# Designing a minibinder for a Deltaproteobacteria acyltransferase

The target is an acyltransferase from a Deltaproteobacteria bacterium.

Target sequence: MFDGVRIRVGPGGHVEVGDYTHINLRTEIHCKKRVVIGPNCSIAWDVIIMDTDYHGIGYNPPVSLPTTLEESVWVGNSSIITKGVTIGRGSIVAAGSVVVKSVPPFTIVGGNPAKPIKEIEPFEGKHGQPYEPKWWDPSHTPKPLP

Starting binder sequence: MKKPELFIVEVPDSDVFRKFKTTVTYTEDGRLIIELVSPDGKEKYVFEIKNLDTDDENIVEFREKGLKRR

Co-folded model of the target and the binder:
């Protein structure tokens, strides 16, 4: 995709990025425990995804909590996804958002802190596009997990 | 033990990284393991990096065709 995408992993950390997920310029993943990004996600530029505060804040243990983006999630540029958040399948994070709470599936959130804006009709395939085999492998189409 | 605080993996712009499932693991014994698996599971690249003698962050560059280091 683009130069400048960085995965920063500390001792004991585990990062997983599903197939057909695009991560754009200067986006960083900060992991000290577990970050999972599902398949067919679209993550724009200058995004920060983290599962850790790195050093802890005295009122907010634990320092690290797993962070997950489920399949077919779109994250707008310049957004921050903080520790312990799960972004549900097919959801959209508007550009410039700070996500501090988990997002249900098929939901648009935005702002700092991010709040729900709108629900989206459930779909399959890459976000914003109909299910079409020509831009992804049909054998790995995003479907509900069992 | 001389474990770096972080490994930094710079992700190249390549079709392998875009299409393959990628895992990056900093093991308990101080190794960085990077695995790339094709969508059909038939192609797999595995890289293992040990932190032997450095005080600095380690940077691993991925290159298409096996993610070779320079």
């Amino acid at each position: 995709m683009f130069d400048g995408v960085r995965i920063r992993v500390g001792p004991g950390g585990h990062v997983e990025v599903g197939d057909y997920t695009h991560i754009n310029l200067r986006t960083e993943i900060h992991c000290k425990k577990r970050v999972v990004i599902g398949p067919n996600c679209s993550i724009a530029w200058d995004v920060i995804i983290m599962d850790t505060d790195y050093h802890g804040i005295g009122y907010n243990p634990p320092v690290s909590l797993p962070t997950t983006l489920e399949e077919s999630v779109w994250v707008g540029n310049s957004s921050i996804i903080t520790k312990g958040v799960t972004i549900g399948r097919g959801s959209i994070v508007a550009a410039g958002s700070v996500v501090v709470k988990s997002v249900p599936p098929f939901t648009i959130v935005g702002g700092n802190p991010a709040k729900p804006i709108k629900e989206i009709e459930p779909f399959e395939g890459k976000h914003g596009q109909p299910y079409e085999p020509k831009w992804w492998d049909p054998s790995h189409t995003p479907k509900p997990l069992p | 033990m001389k474990k770096p605080e972080l490994f930094i993996v710079e992700v190249p712009d390549s079709d392998v990284f875009r299409k393959f499932k990628t895992t990056v693991t900093y093991t308990e014994d101080g190794r960085l393991i990077i695995e790339l698996v094709s969508p059909d599971g038939k192609e797999k690249y595995v890289f293992e990096i040990k932190n032997l003698d450095t005080d600095d962050e380690n940077i691993v560059e991925f290159r298409e065709k096996g993610l070779k280091r320079r």

Every structure and binding outcome here is computed from models of the two proteins together, not measured.

## D40S

Problem: The binder's Asp40 sits in a loop with no lasting hold on the target. What happens when it becomes serine?

Solution: Predicted binding is essentially unchanged, and the starting design stays. Ser40 finds no partner either, so the charge here probably matters little.

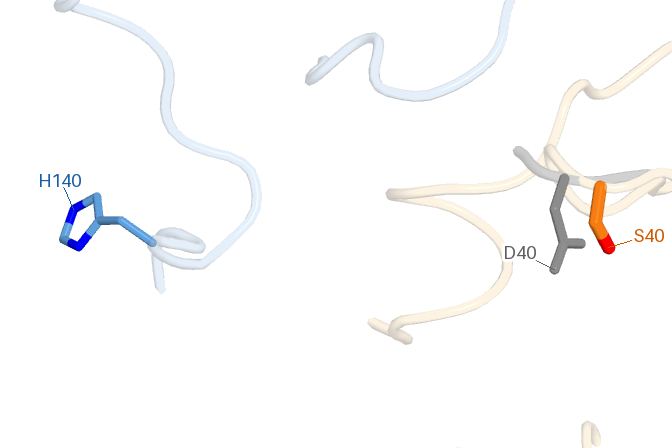
Close-up of D40S near target His140, with old side chains gray, new ones orange and target residues blue. Here and below, any dashes link polar atoms that lie close in one sampled model; the text follows the consensus of the predictions, so the two can differ.

## D13A

Problem: The binder's loop residue Asp13 rests against target Met1. How does alanine compare?

Solution: The two rank about level, so the substitution is dropped. Ala13 loses the Met1 contact, which appears dispensable.

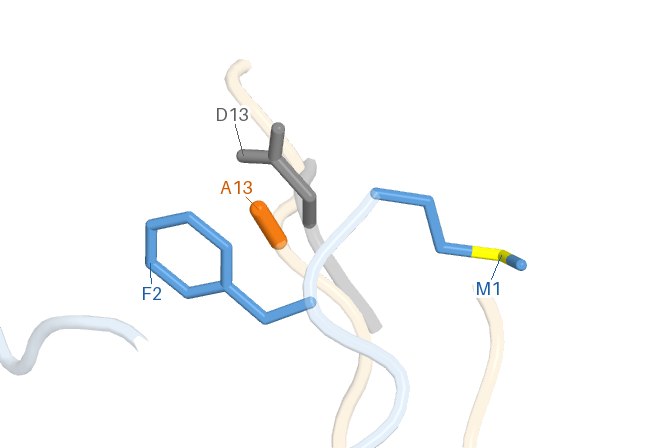
Close-up of D13A with target Met1 and Phe2.

## P39N

Problem: Pro39, in a binder loop, lies against target Asp19 and Tyr20. What does asparagine do there?

Solution: Predicted binding is stronger, and this becomes the best design so far. Asn39 keeps the Tyr20 contact and hydrogen-bonds to Asp19. Its amide can donate a hydrogen bond where proline cannot, which may explain the gain. Elsewhere, binder Glu10 and Pro12 now touch target Phe2, and binder Ser14 bonds to the backbone of target Ile23.

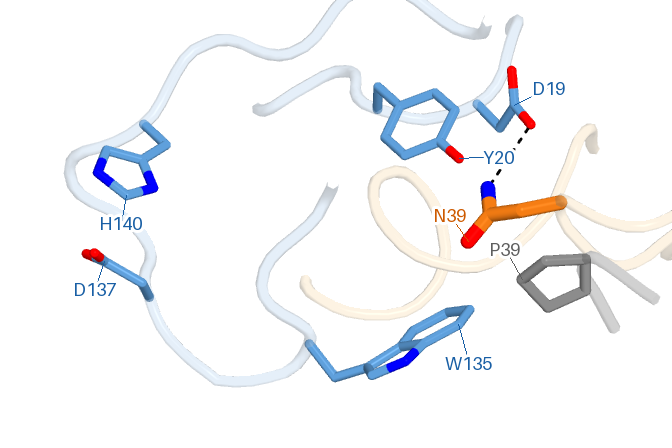
Close-up of P39N with target Asp19, Tyr20 and nearby residues.

## L6R+P12S+N39P

Problem: In the binder's loops, Leu6 touches target Arg8, Val9 and Tyr54, Pro12 touches Phe2, and Asn39 engages Asp19 and Tyr20. What if they become arginine, serine and proline?

Solution: The prediction is roughly a tie, and nothing is carried forward. Binder Arg6 sits near the like charge of target Arg8, Ser12 only grazes Phe2, and Pro39 gives up the hydrogen bond. These look like losses, so the contacts do not explain the tie.

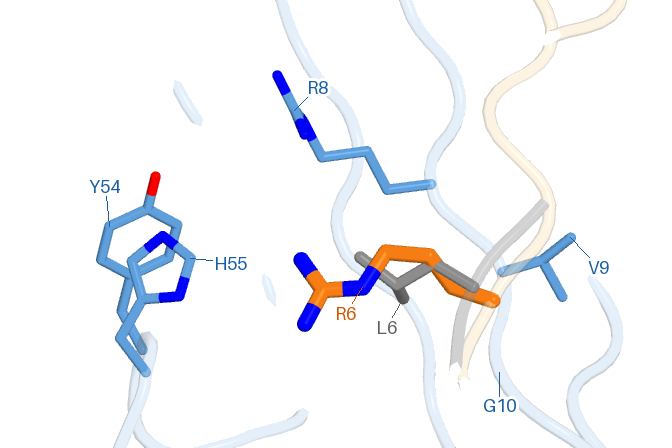
Close-up of L6R with target Arg8, Val9, Gly10, Tyr54 and His55.

## L6H+V9E+P12A

Problem: Binder Leu6 and Pro12 touch the same partners as before, while Val9, in the binder's first strand, pairs its backbone with target Ile7. How do histidine at 6, glutamate at 9 and alanine at 12 fare?

Solution: This variant comes out behind in the prediction and is set aside. The binder repositions, none of the new residues holds the target, and binder Phe7 loses its backbone bond to target Val9. A charge beside the nonpolar Ile7 may disturb strand pairing, though no substitution can be singled out.

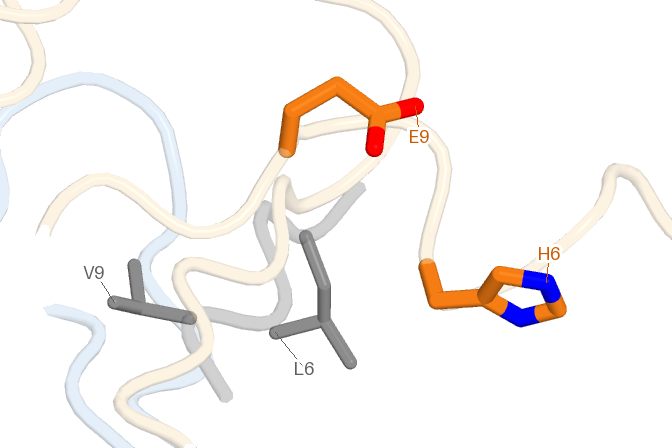
Close-up of L6H+V9E, with the earlier binder overlaid on the new pose and no target residues drawn.

## E5Y+D15N+V24I

Problem: The binder's loop residue Glu5 skims target Val9, Gly10, Pro11 and His55, and its helical Asp15 has no regular partner. Val24, in its second strand, pairs with the backbone of target Val15. What do tyrosine, asparagine and isoleucine bring, respectively?

Solution: Predicted affinity is higher, and all three substitutions join Asn39 in the best design so far. Ile24 keeps the backbone bond and reaches target Ile7, which binder Val9 now also touches with its side chain. Tyr5 only brushes Pro11, and Asn15 stays unengaged. Fuller hydrophobic packing is a plausible cause, but the removal of two negative charges could also contribute.

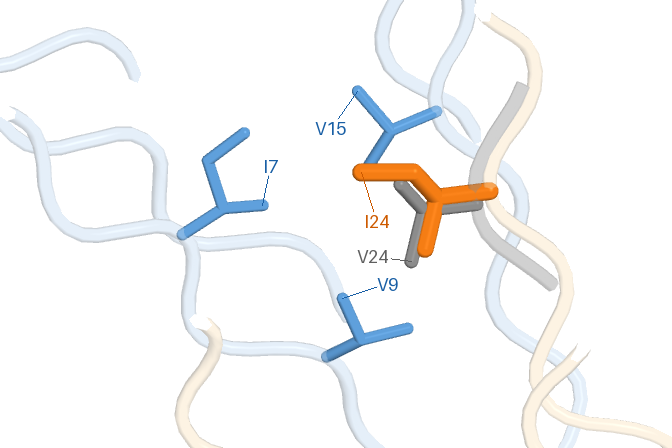
Close-up of V24I with target Ile7, Val9 and Val15.

## I24V+Y26F+N39P

Problem: Binder Ile24 meets target Ile7 and Val15, and Asn39 meets Asp19 and Tyr20. Tyr26, in the second strand, covers target Val9, Gly10 and Pro11 and bonds through its backbone to Gly12 and Gly13. What follows from valine at 24, phenylalanine at 26 and proline at 39?

Solution: The combination ranks lower and is not kept. Val24 and Phe26 preserve their predecessors' contacts, but Pro39 lacks the Asp19 hydrogen bond. The binder also moves, breaking the backbone bonds of its Phe7 and Val9. Position 39 is a suspect, though this round does not isolate it.

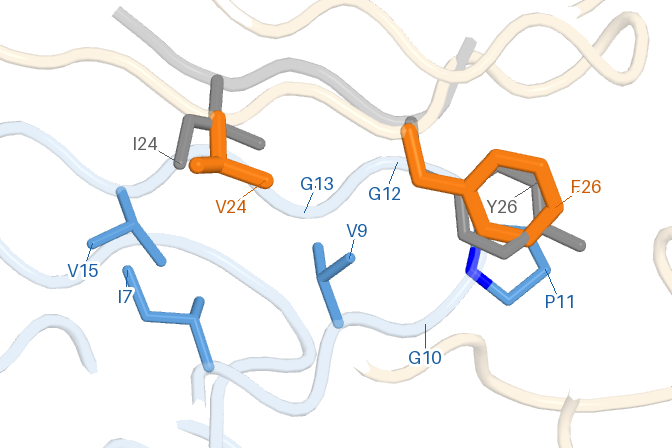
Close-up of I24V+Y26F with target Ile7, Val9 through Gly13, and Val15.

## V11Y+F17L+R18K

Problem: Binder Val11, in the first strand, pairs with and leans on target Val5. In the binder's helix, Phe17 touches target Val17 and Ile23, Arg18 hydrogen-bonds to His22, and both bond to the backbone of Tyr20 and Thr21. How do tyrosine, leucine and lysine perform in their places?

Solution: Together they are predicted to diminish binding and are discarded. Tyr11 trades Val5 for a bond to the backbone of target Asp3, Leu17 disengages, and Lys18 holds only Tyr20. Losing nonpolar contacts in both strand and helix probably outweighs the new bond.

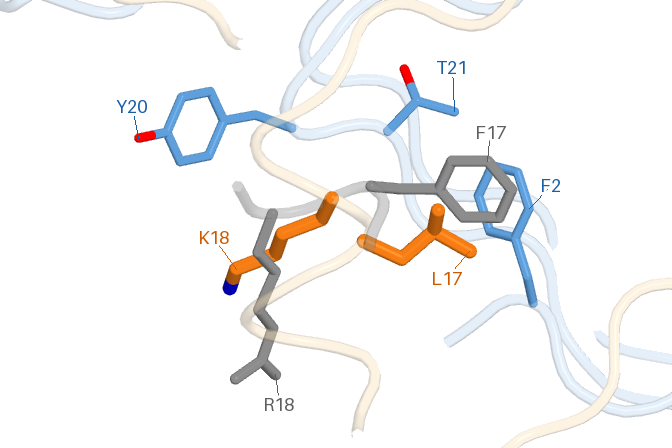
Overlaid close-up of F17L+R18K with target Phe2, Tyr20 and Thr21.

## V11F

Problem: What if the only change is phenylalanine for binder Val11, the partner of target Val5?

Solution: Predicted binding is much weaker, so valine stays. Phe11 makes no stable contact, and the binder settles differently, with its first strand unpaired. Like tyrosine, phenylalanine may be too bulky here, whereas valine is compact and well suited to a strand.

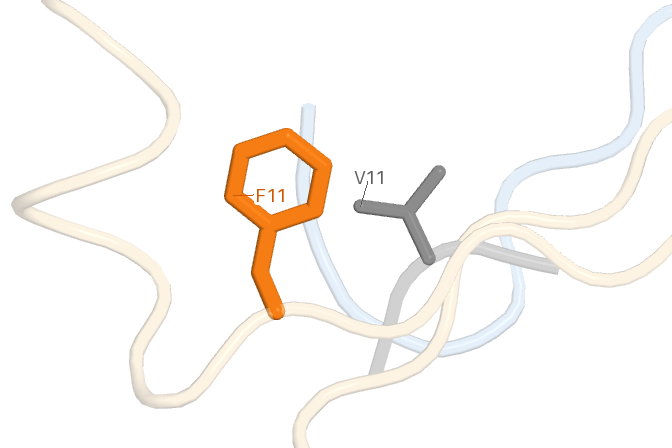
Close-up of V11F, with the earlier binder overlaid on the new pose and no target residues drawn.

## L6H

Problem: In the best design so far, binder Leu6 only brushes target Val9 and Gly10. What does histidine do on its own?

Solution: Predicted affinity is lower, and leucine remains. His6 just reaches target Arg6, while binder Phe7 and Val9 lose their backbone bonds in a changed pose. Leucine's faint contacts do not explain this, but it may help align the strand that follows.

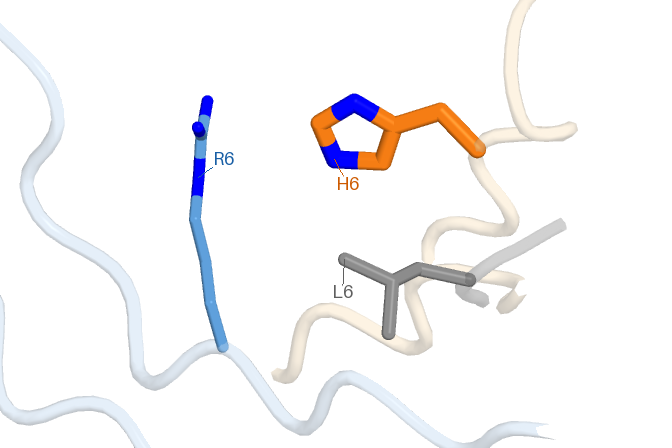
Overlaid close-up of L6H with target Arg6.

## N39P

Problem: Binder Asn39 bonds to target Asp19 and touches Tyr20. How does restoring proline, with no other substitution, compare?

Solution: Proline comes out behind in the prediction, so asparagine stays. Pro39 touches both target residues without the hydrogen bond, and the binder slips out of its first-strand pairing. The bond likely helps anchor the pose, although the tie with L6R+P12S+N39P suggests its value depends on context.

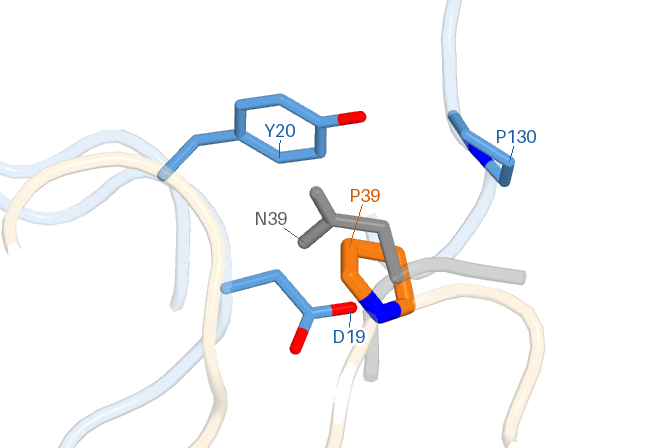
Close-up of N39P with target Asp19, Tyr20 and Pro130.

## F17M

Problem: The ring of binder Phe17 lies against target Val17 and Ile23. What is the effect of methionine, which is also nonpolar?

Solution: The design ranks far lower and is dropped. Met17 has no dependable contact, and the binder moves, unpairing its first strand. With leucine also disengaging here, this patch seems to need a broad, rigid ring as well as hydrophobicity.

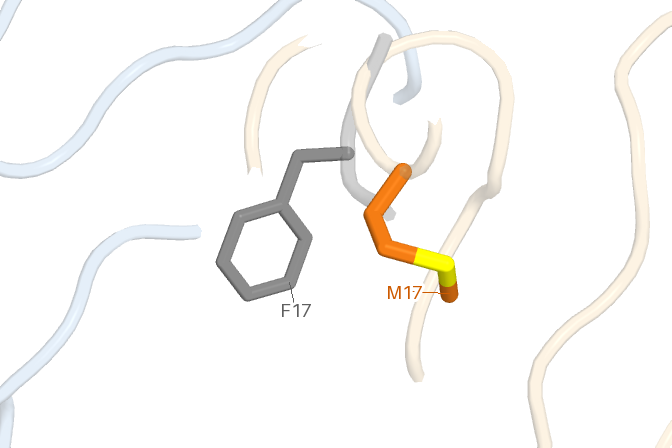
Close-up of F17M, with the earlier binder overlaid on the new pose and no target residues drawn.

## L6F

Problem: Binder Leu6 lightly touches target Val9 and Gly10. How does phenylalanine fare in that loop?

Solution: Predicted binding is weaker, and the substitution is not adopted. Phe6 leans on target Arg6, and the binder rearranges much as it does with histidine. Rings here may favor a placement that costs strand pairing, since flexible arginine was tolerated in an earlier combination.

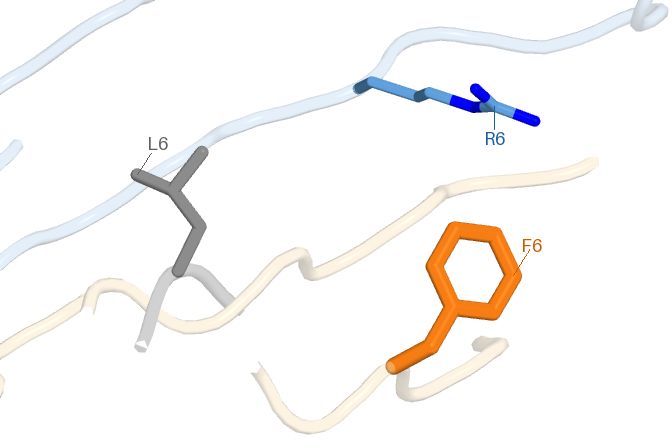
Overlaid close-up of L6F with target Arg6.

## L6H+Y26F+N39P

Problem: Binder Leu6 skims target Val9 and Gly10, Tyr26 engages Val9 through Gly13, and Asn39 holds Asp19 and Tyr20. What happens with histidine, phenylalanine and proline together?

Solution: The set is predicted to diminish binding and is left out. His6 grazes target Arg6, Phe26 keeps the tyrosine's contacts, Pro39 loses the Asp19 bond, and the first strand unpairs. L6H and N39P each rank lower alone, so the result need not reflect on Phe26.

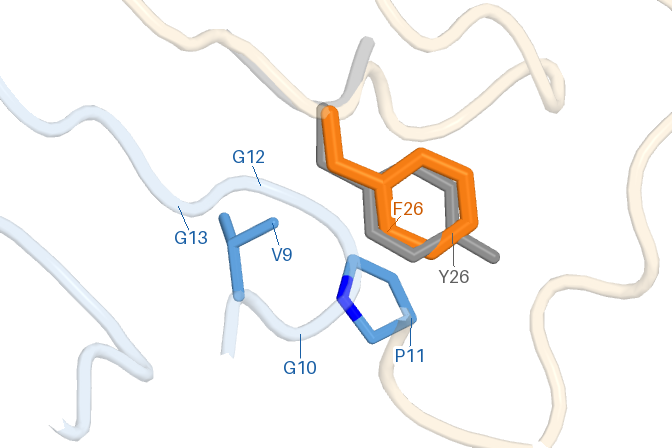
Close-up of Y26F with target Val9 through Gly13.

## I8L+V9K+F20Y

Problem: In the binder's first strand, Ile8 lies against target Arg6 and Arg8, and Val9 pairs with and touches Ile7. Phe20, in the second strand, skims target Val17, Gly18 and Asp19. What do leucine, lysine and tyrosine do at these positions?

Solution: Predicted affinity is far lower, and none is retained. Leu8 and Lys9 lose hold as the binder moves, and Tyr20 remains marginal. The salt bridge from binder Glu10 to target Arg6 also breaks. Replacing two β-branched residues, one with a charge, plausibly undermines the strand, though their effects are not separated.

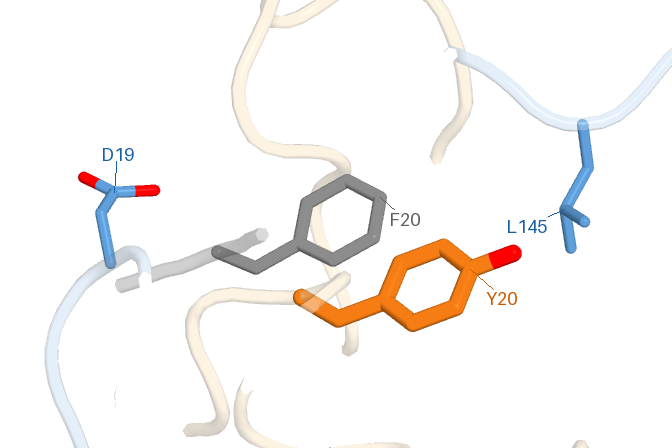
Close-up of F20Y with target Asp19 and Leu145.

## F17N+K21Y+T22I

Problem: Binder Phe17 covers target Val17 and Ile23. In the second strand, Lys21 forms a salt bridge with target Glu16, and Thr22 pairs with the backbone of Val17. How do asparagine, tyrosine and isoleucine compare, respectively?

Solution: The variant comes out far behind in the prediction and is discarded. Tyr21 replaces the salt bridge with a hydrogen bond, and Ile22 keeps its pairing while adding target Phe2. Asn17, however, only grazes target Tyr20, and the first strand unpairs in an altered pose. Given the F17M result, losing the ring is a likely contributor.

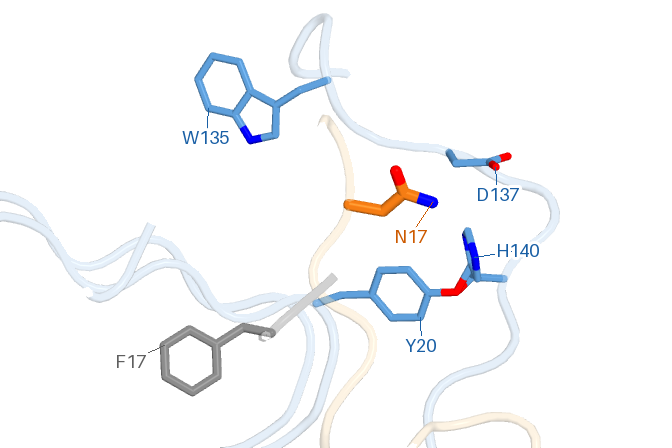
Overlaid close-up of F17N with target Tyr20, Trp135, Asp137 and His140.

## The final design and what the target favors

The best design overall carries E5Y+D15N+V24I+P39N. It ranks far higher than the start, and its interface is predicted with confidence.

Final binder sequence: MKKPYLFIVEVPDSNVFRKFKTTITYTEDGRLIIELVSNDGKEKYVFEIKNLDTDDENIVEFREKGLKRR

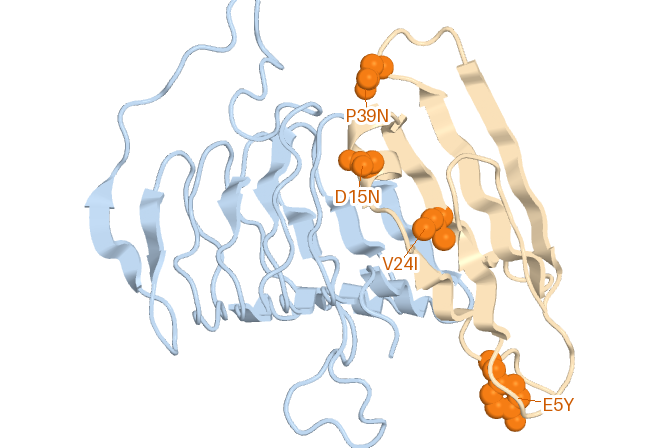
The whole final complex, with the target pale blue, the binder pale orange and side chains that differ from the start as orange spheres.

The predictions favor a binder that pairs its backbone with the target's strands. Binder Phe7, Val9 and Val11 pair with target Val9, Ile7 and Val5, and most lower-ranked variants lose bonds along this stretch. Compact β-branched side chains appear to suit binder positions 8, 9 and 11, with Glu10 offering a negative charge to target Arg6.

In the second strand, binder Thr22, Ile24 and Tyr26 supply more backbone bonds. The modelled interface has a positive charge at 21 facing target Glu16, a branched nonpolar residue at 24 against Ile7, and an aromatic ring at 26 over Val9 to Pro11. Beyond the strands, the predictions favor phenylalanine at binder position 17 against target Val17 and Ile23, and asparagine at 39 as a hydrogen-bond donor to target Asp19.

They disfavor rings at binder positions 6 and 11, loss of the ring at 17, proline at 39 and, on evidence from combinations only, a charge at 9. The substitutions tried at 13 and 40 make little predicted difference.